The target is an ASCH domain-containing protein from Alphaproteobacteria.

Target sequence: MVSCNFKKRFAEPILAGTKAQTIRANRKRHARPGELTHLFTGMRTKYCRRLGVSVCIEATPIRMDLRQGVVFCNDGWIRSQEDLDAFAVRDGFGCWDELVAFWAAEHPGIDEFDGMLIRWQPLVAADPLAIAGAAA

Starting minibinder sequence: MSERERKRERERKREESLLFIEFLREVEAAEGMERVRIAERFKRKYPDAVRRNIVFYNAIRNNVLKLTKDEIQELIEYEQRRVEILEAQ

The predicted pose of the binder on its target:
């Protein structure tokens, strides 16, 4: 069992199922295909929220060149604007330029990132609070 | 980190790109299963230096990535540009 923490901005796309992947630095342990992955925002804070639990379906190497606009991953060599935008949408952004701006703000001075692309079975669920409120 | 560590990292990255360019030129000149054998040879001979580009080496070794000559040339040009960027730092 592995826990993944996300910024609050990613809660909605994760819950909607439009984001079912994350890009993480290489570390000693990542989720492996078949393992449960617990998805959170605000981990280690009093505002911790569990978004859901899903099964990991992919954990593969990824390289992103943020200077030249290229992604190398299990999907292949992603380099056209159209394909970069589609990749960014799957990662929870509106387009590639938004992803690049986010990475520049979060990781100043990093032009190239080597890490792991972790994908899980998408969460496809209605808002649990809206459903609970309607039933009450 | 330290300036010395950053310099060593840039040199390692440059060497990895130069080796990958050499690999891509051999693949460009080859077809079919010969490309698989080239990938196996590079992985065997240079186990540490292929690590950065392991996705490509493995994809070609496993015969799941078939690049045209134009695509190979485009990738060589990308890697040459990366070398230029590293040298300018």
């Amino acid at each position: 069992m592995v826990s993944c923490n996300f910024k609050k901005r990613f809660a909605e796309p994760i819950l909607a199922g439009t984001k079912a992947q994350t890009i993480r630095a290489n570390r000693k342990r990542h989720a492996r295909p078949g393992e449960l992955t617990h998805l959170f925002t605000g981990m280690r804070t009093k505002y911790c929220r569990r978004l859901g639990v899903s099964v990991c379906i992919e954990a593969t190497p990824i390289r992103m060149d943020l200077r030249q606009g290229v992604v190398f991953c299990n999907d292949g060599w992603i380099r056209s604007q159209e394909d970069l935008d589609a990749f960014a949408v799957r990662d929870g952004f509106g387009c590639w330029d938004e992803l690049v701006a986010f990475w520049a703000a979060e990781h100043p001075g990093i032009d190239e990132f080597d890490g792991m692309l972790i994908r899980w079975q998408p969460l496809v669920a209605a808002d649990p609070l809206a459903i609970a409120g309607a039933a009450a | 980190m330290s300036e010395r560590e950053r310099k060593r990292e840039r040199e390692r990255k440059r060497e990895e790109s130069l080796l990958f360019i050499e690999f891509l030129r051999e693949v460009e000149a080859a077809e079919g299963m010969e490309r698989v054998r080239i990938a196996e040879r590079f992985k065997r001979k240079y186990p540490d230096a292929v690590r950065r580009n392991i996705v490509f080496y493995n994809a070609i070794r496993n015969n799941v990535l078939k690049l045209t000559k134009d695509e190979i040339q485009e990738l060589i040009e990308y890697e040459q540009r990366r070398v230029e960027i590293l040298e300018a730092q």

All structures and outcomes here were predicted by computer, and none was tested in an experiment.

The first step made the changes L75I and R81Y in the binder's fifth helix. L75 lay against the target's F72 and W77, while R81 only grazed its Q68. With these changes, the complex was predicted to form less readily, and the starting design was kept. The variant had no reliable placement on the target. Isoleucine branches closer to the backbone than leucine and may have fitted the aromatic rings less well, but the tyrosine could equally have been responsible.

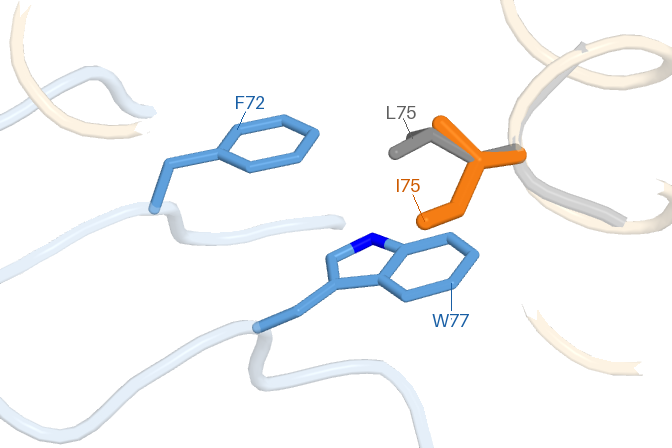
L75I is laid onto the earlier design's pose, with the old side chain in gray, the new one in orange and the target's F72 and W77 in blue. Throughout, dashed lines are the polar contacts of just the one model drawn; the text follows the consensus of the predictions, so the two can differ.

The second step combined L75W, at the leucine beside the target's F72 and W77, with Y78E. Binder Y78 hydrogen-bonded to the target's D65 and rested against D65, Q68, V70 and F72. In this mutant, predicted binding was diminished, and the pair was dropped. No trustworthy arrangement of the complex emerged. Glutamate probably brought an unwelcome negative charge near the target's D65 while removing a ring, and tryptophan may have crowded its neighbors.

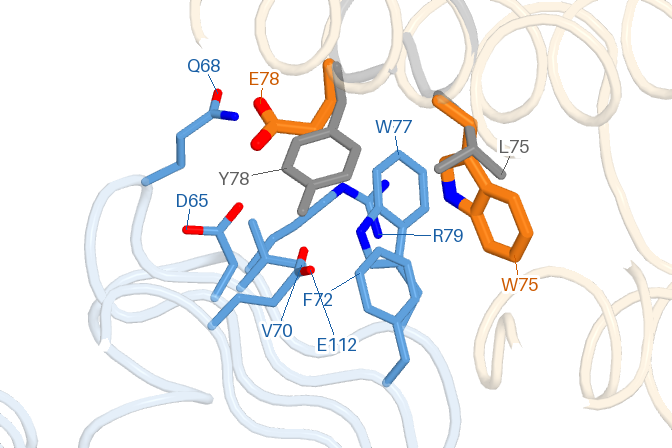
Y78E and L75W are laid onto the earlier pose, near target residues including D65, V70, F72 and W77.

The third step made K13R in the binder's first helix, where the lysine just brushed the target's E112. Versus the best design so far, the variant was predicted to be about as good a binder, and it was not adopted. The arginine formed a salt bridge with the target's D111, and binder V55 gained contact with the target's C73. Either positive side chain apparently suited this acidic patch.

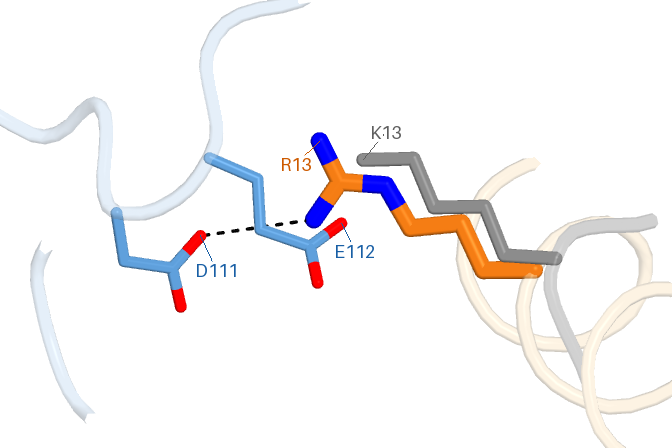
K13R is shown with the target's D111 and E112.

The fourth step, R81P, replaced the fifth-helix arginine that lightly touched the target's Q68. This variant was computed to bind less strongly than the best design so far and was set aside. Its position on the target was uncertain. Proline lacks the backbone hydrogen that a helix needs for its internal bonds, so it may have distorted the helix carrying binder Y78 and R82.

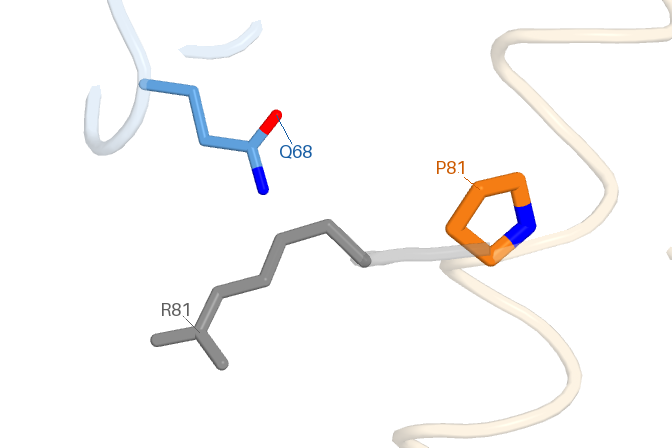
R81P is shown beside the target's Q68.

The fifth step paired R52L in the third helix with R82K in the fifth. Both arginines formed salt bridges with the target's E112, and R52 also lay against the like-charged target residue R63. When the pair was introduced, predicted binding was weakened, so neither was kept. No dependable complex was obtained. Leucine removed a charge and lysine shortened the reach of another, so poorer pairing with E112 was a plausible cause, though the separate effects were unknown.

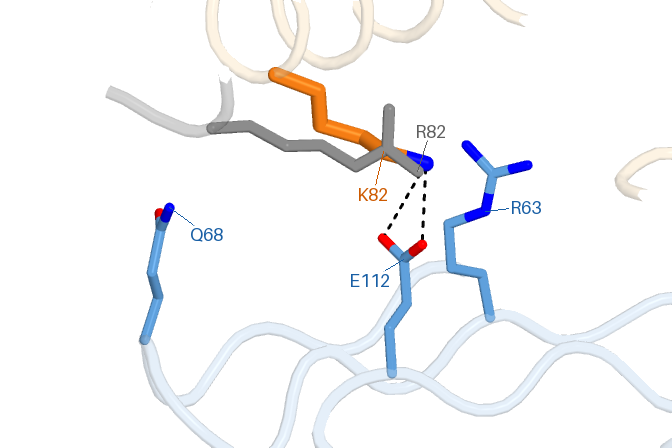
R82K is shown with the target's R63, Q68 and E112.

The sixth step made Y78L alone, at the tyrosine that bonded to the target's D65 and covered its Q68, V70 and F72. After this change, the complex was expected to form less readily, and tyrosine stayed. The variant could not be placed with confidence. Leucine is hydrophobic but has neither a flat ring nor a hydroxyl group, which suggested that this partly polar site needed more than a greasy side chain.

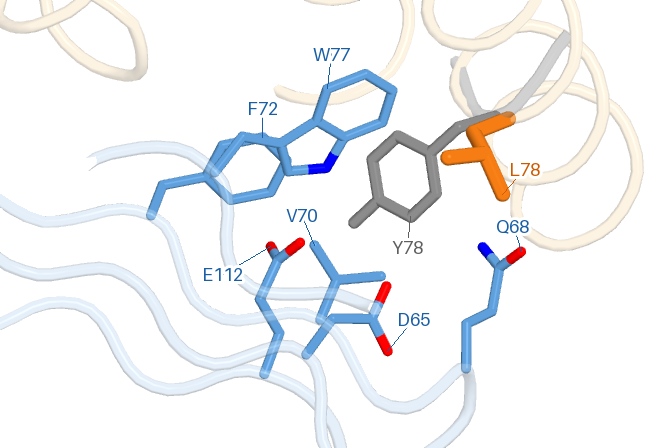
Y78L is laid onto the earlier pose, near target residues including D65, Q68, V70 and F72.

The seventh step made I54S in the fourth helix, where the isoleucine had no consistent contact with the target. The mutant's predicted binding was enhanced, and it became the best design so far. S54 lay against the target's P61 and I62 and hydrogen-bonded to the I62 backbone. Binder V55 moved from the target's P61 to its R63 and F72, and binder Y57 met P61. Meanwhile, binder R52 lost its salt bridge to the target's E112, and binder F56 left the target's F72. A small polar side chain probably let the helix settle against a strand whose backbone offered a bonding partner.

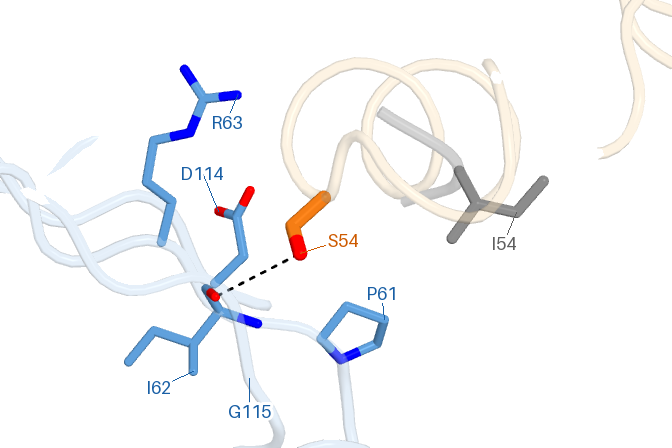
I54S is shown with the old binder laid onto the new pose, near target residues including P61, I62 and R63.

The eighth step added E79R and R81I to the design carrying S54. In the fifth helix, E79 formed a salt bridge with the target's R63, and R81 now touched and hydrogen-bonded to the target's Q68. Versus the best design so far, the variant was predicted to be much the weaker binder and was discarded. It had no well-defined binding position. The new arginine may have repelled R63, and isoleucine could not keep the hydrogen bond, but neither effect was isolated.

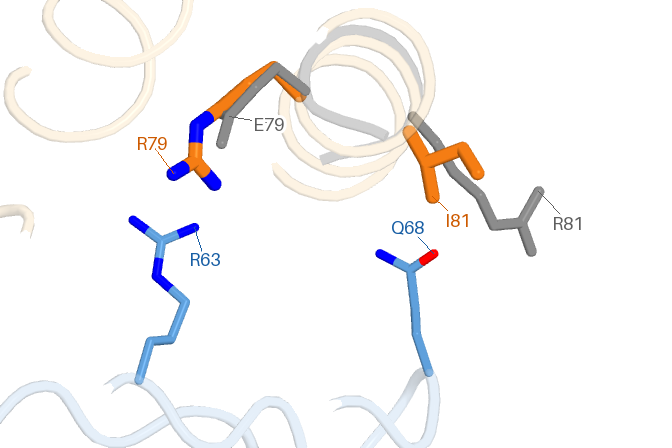
R81I and E79R are laid onto the earlier pose beside the target's R63 and Q68.

The ninth step made A59M at a fourth-helix alanine with no lasting target contact. The variant was computed to bind more strongly than the best design so far, and M59 was carried forward with S54. The methionine made no steady contact either at this stage. Binder E74 gained packing against the target's R79, while S54 lost its packing and hydrogen bond with the target's I62. These contacts did not explain the gain.

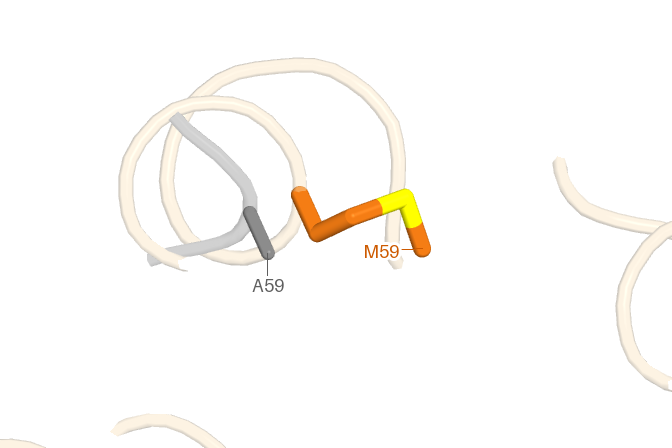
A59M is shown with no target residue close enough to be drawn.

The tenth step, R25E, reversed the charge of a first-helix residue that had no regular partner on the target. When it was introduced, predicted binding was left essentially unchanged, and R25 was retained. The glutamate found no partner either, so charge probably mattered little at this position outside the interface.

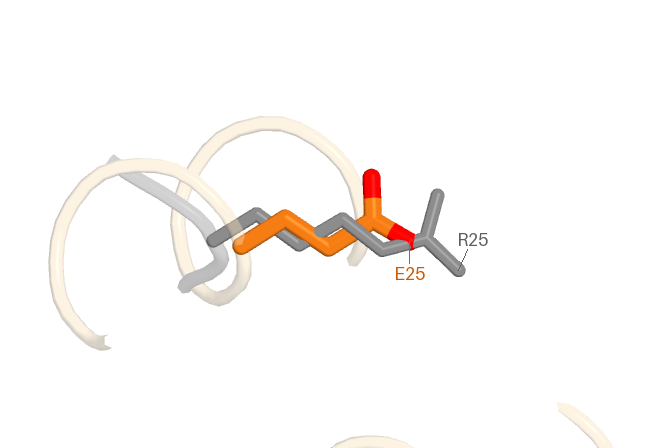
R25E is shown without target residues, as none lies near enough.

The eleventh step combined R81Y and R82Q in the fifth helix. R81 hydrogen-bonded to the target's Q68, and R82 formed a salt bridge with its E112 while lying near its positive R63. With both changes, the complex was predicted to form far less readily, and the arginines stayed. No reliable binding geometry was found. Neutral glutamine could not sustain a salt bridge, a likely cost, although the tyrosine may have contributed too.

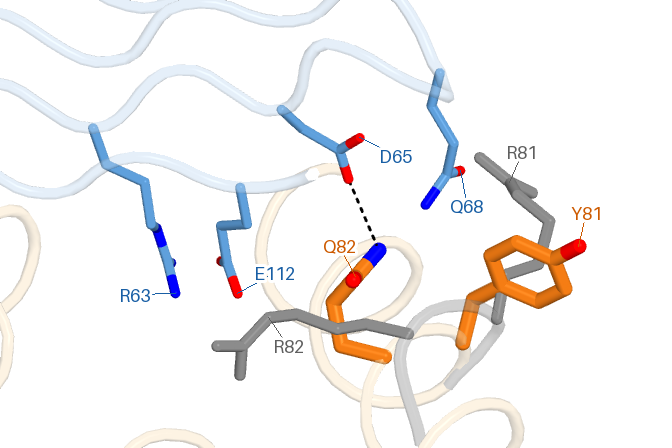
R82Q and R81Y are shown with the target's R63, D65, Q68 and E112.

The twelfth step made R82E alone, reversing the charge that sat near the target's E112 and R63. In this mutant, predicted binding was greatly diminished, and the change was rejected. The complex was too uncertain for its contacts to be read. Although glutamate might in principle have paired with R63, attraction to E112 apparently mattered more, and a negative side chain would turn it into repulsion.

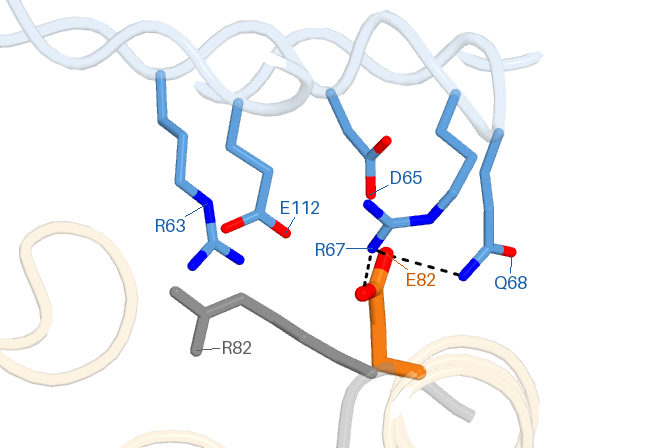
R82E is shown among the target's R63, D65, R67, Q68 and E112.

The thirteenth step made K13L, at a first-helix lysine that by now formed a salt bridge with the target's E112. Versus the best design so far, the variant was expected to be the weaker binder, so lysine remained. Leucine made no stable target contact, though binder R82 gained packing against E112. Together with the tolerated K13R, this suggested that a positive charge was useful near the target's acidic D111 and E112.

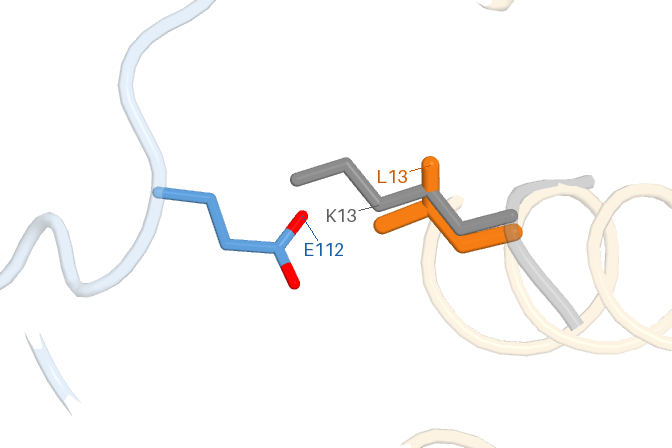
K13L is shown with the target's E112.

The fourteenth step paired E74D with Y78W in the fifth helix. E74 lay against the target's W77 and R79 and formed a salt bridge with the latter, while Y78 bonded to the target's D65 and touched its Q68, V70 and F72. The variant was computed to bind far less strongly than the best design so far and was dropped. Aspartate kept the salt bridge but lost W77. The new tryptophan touched the target's R63, D65, V70 and W77, without the hydrogen bond or the Q68 and F72 contacts. Binder R82 gained a salt bridge to the target's D114, while binder K13 and I85 lost the target's E112 and R67, respectively. The shorter acid, the bulkier ring or both probably shifted the helix into a poorer fit.

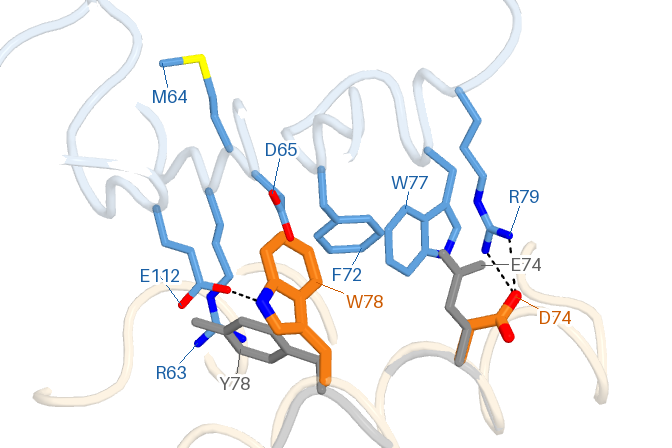
Y78W and E74D are shown with the old binder laid onto the new pose, near target residues including R63, D65, F72, W77 and R79.

The fifteenth step made E74L alone, at the glutamate touching the target's W77 and R79. When it was introduced, predicted binding was greatly weakened, and glutamate was kept. Leucine still met W77 but lost R79, and binder R61 gained a hydrogen bond to the target's N74. Since aspartate had kept only R79, the position seemed to need both glutamate's length and its charge.

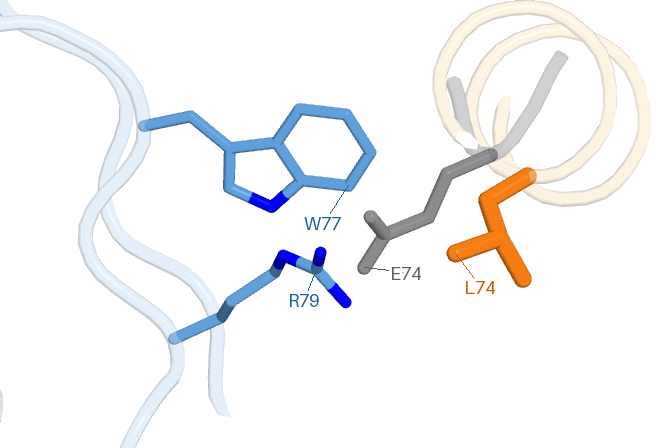
E74L is shown with the target's W77 and R79.

The sixteenth step made V55I in the fourth helix, where valine nestled against the target's R63 and F72. With this change, the complex was predicted to form less readily, and valine stayed. Isoleucine touched the same residues, so the contacts did not explain the loss. Its extra carbon may have been too much for a snug site.

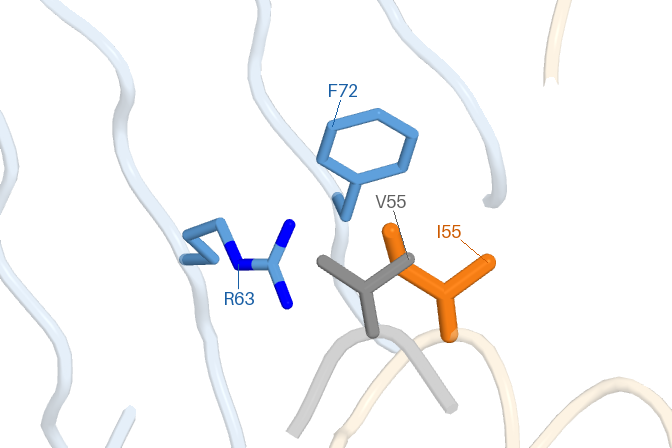
V55I is shown with the target's R63 and F72.

The seventeenth step, R82Y, put an aromatic ring in place of the arginine that paired with the target's E112 near its R63. The mutant's computed binding was sharply diminished, and it was set aside. No convincing placement on the target emerged. Every variant lacking R82 had fared worse, including the one with lysine, which suggested that arginine's reach and shape might matter along with its charge.

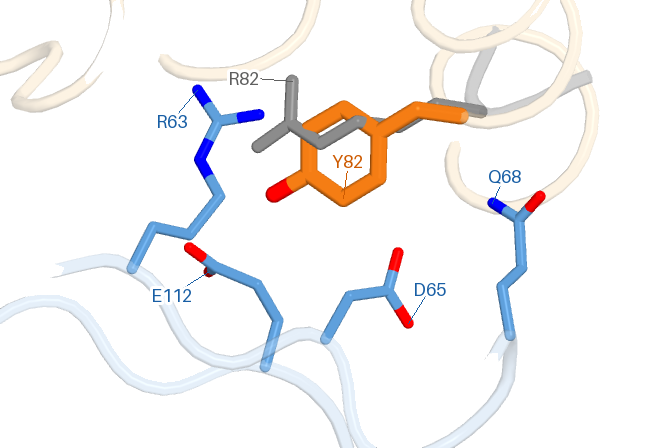
R82Y is shown with the target's R63, D65, Q68 and E112.

The eighteenth step combined E15R in the first helix with E79Q in the fifth. E15 had no persistent target contact, and E79 formed a salt bridge with the target's R63. Versus the best design so far, the variant was predicted to be much the stronger binder, and both changes were kept. Neither new residue touched the target steadily. Binder R52 gained a backbone hydrogen bond to the target's R63, and binder V55 gained packing against its P61 and I62. Binder K13 lost its salt bridge to the target's E112, binder N62 its hydrogen bond to the target's N74, and binder E74 its packing against the target's R79. Removing negative charge may have let the binder reseat along the target's strand, but neither change could be credited alone.

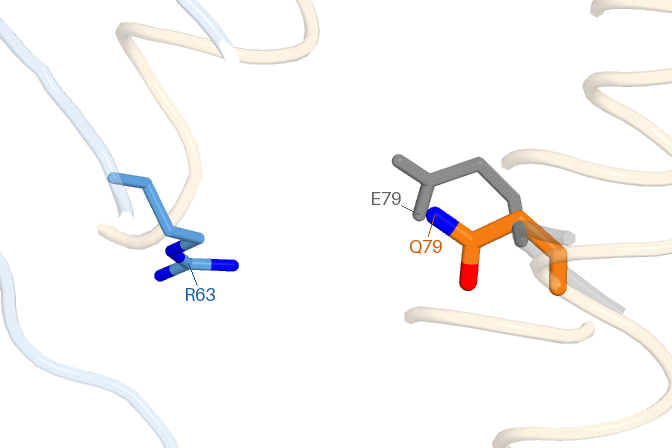
E79Q is shown with the target's R63.

The best design overall carried E15R, I54S, A59M and E79Q. It was predicted to bind far better than the start, with a confidently modelled interface.

Final sequence: MSERERKRERERKRRESLLFIEFLREVEAAEGMERVRIAERFKRKYPDAVRRNSVFYNMIRNNVLKLTKDEIQELIEYQQRRVEILEAQ

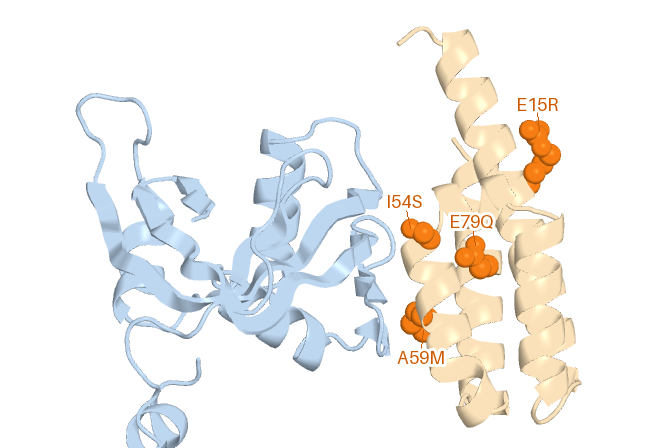
The whole final complex is shown with the target in pale blue, the binder in pale orange and the side chains that differ from the start as orange spheres.

The predictions favored a binder whose fourth and fifth helices covered the target's strands around F72 and W77, with polar partners around that patch. In the fifth helix, they favored tyrosine at 78 to cover the target's V70 and F72 and bond to its D65, glutamate at 74 to reach its W77 and R79, and arginine at 82 to pair with its E112. Leucine at 75 against the target's W77 and arginine at 81 beside its Q68 also seemed worth keeping, though most of that evidence came from paired changes.

In the fourth helix, the predictions favored a small polar serine at 54, a compact valine at 55 and methionine at 59, which in the final complex lay across the target's F72, C73, N74, G76 and W77. They also favored a positive residue at binder position 13, and arginine at 15 together with neutral glutamine at 79, so not every salt bridge needed preserving. They argued against replacing binder R82 or Y78, removing the charge at 74, enlarging the valine at 55 and putting proline at 81 within the helix.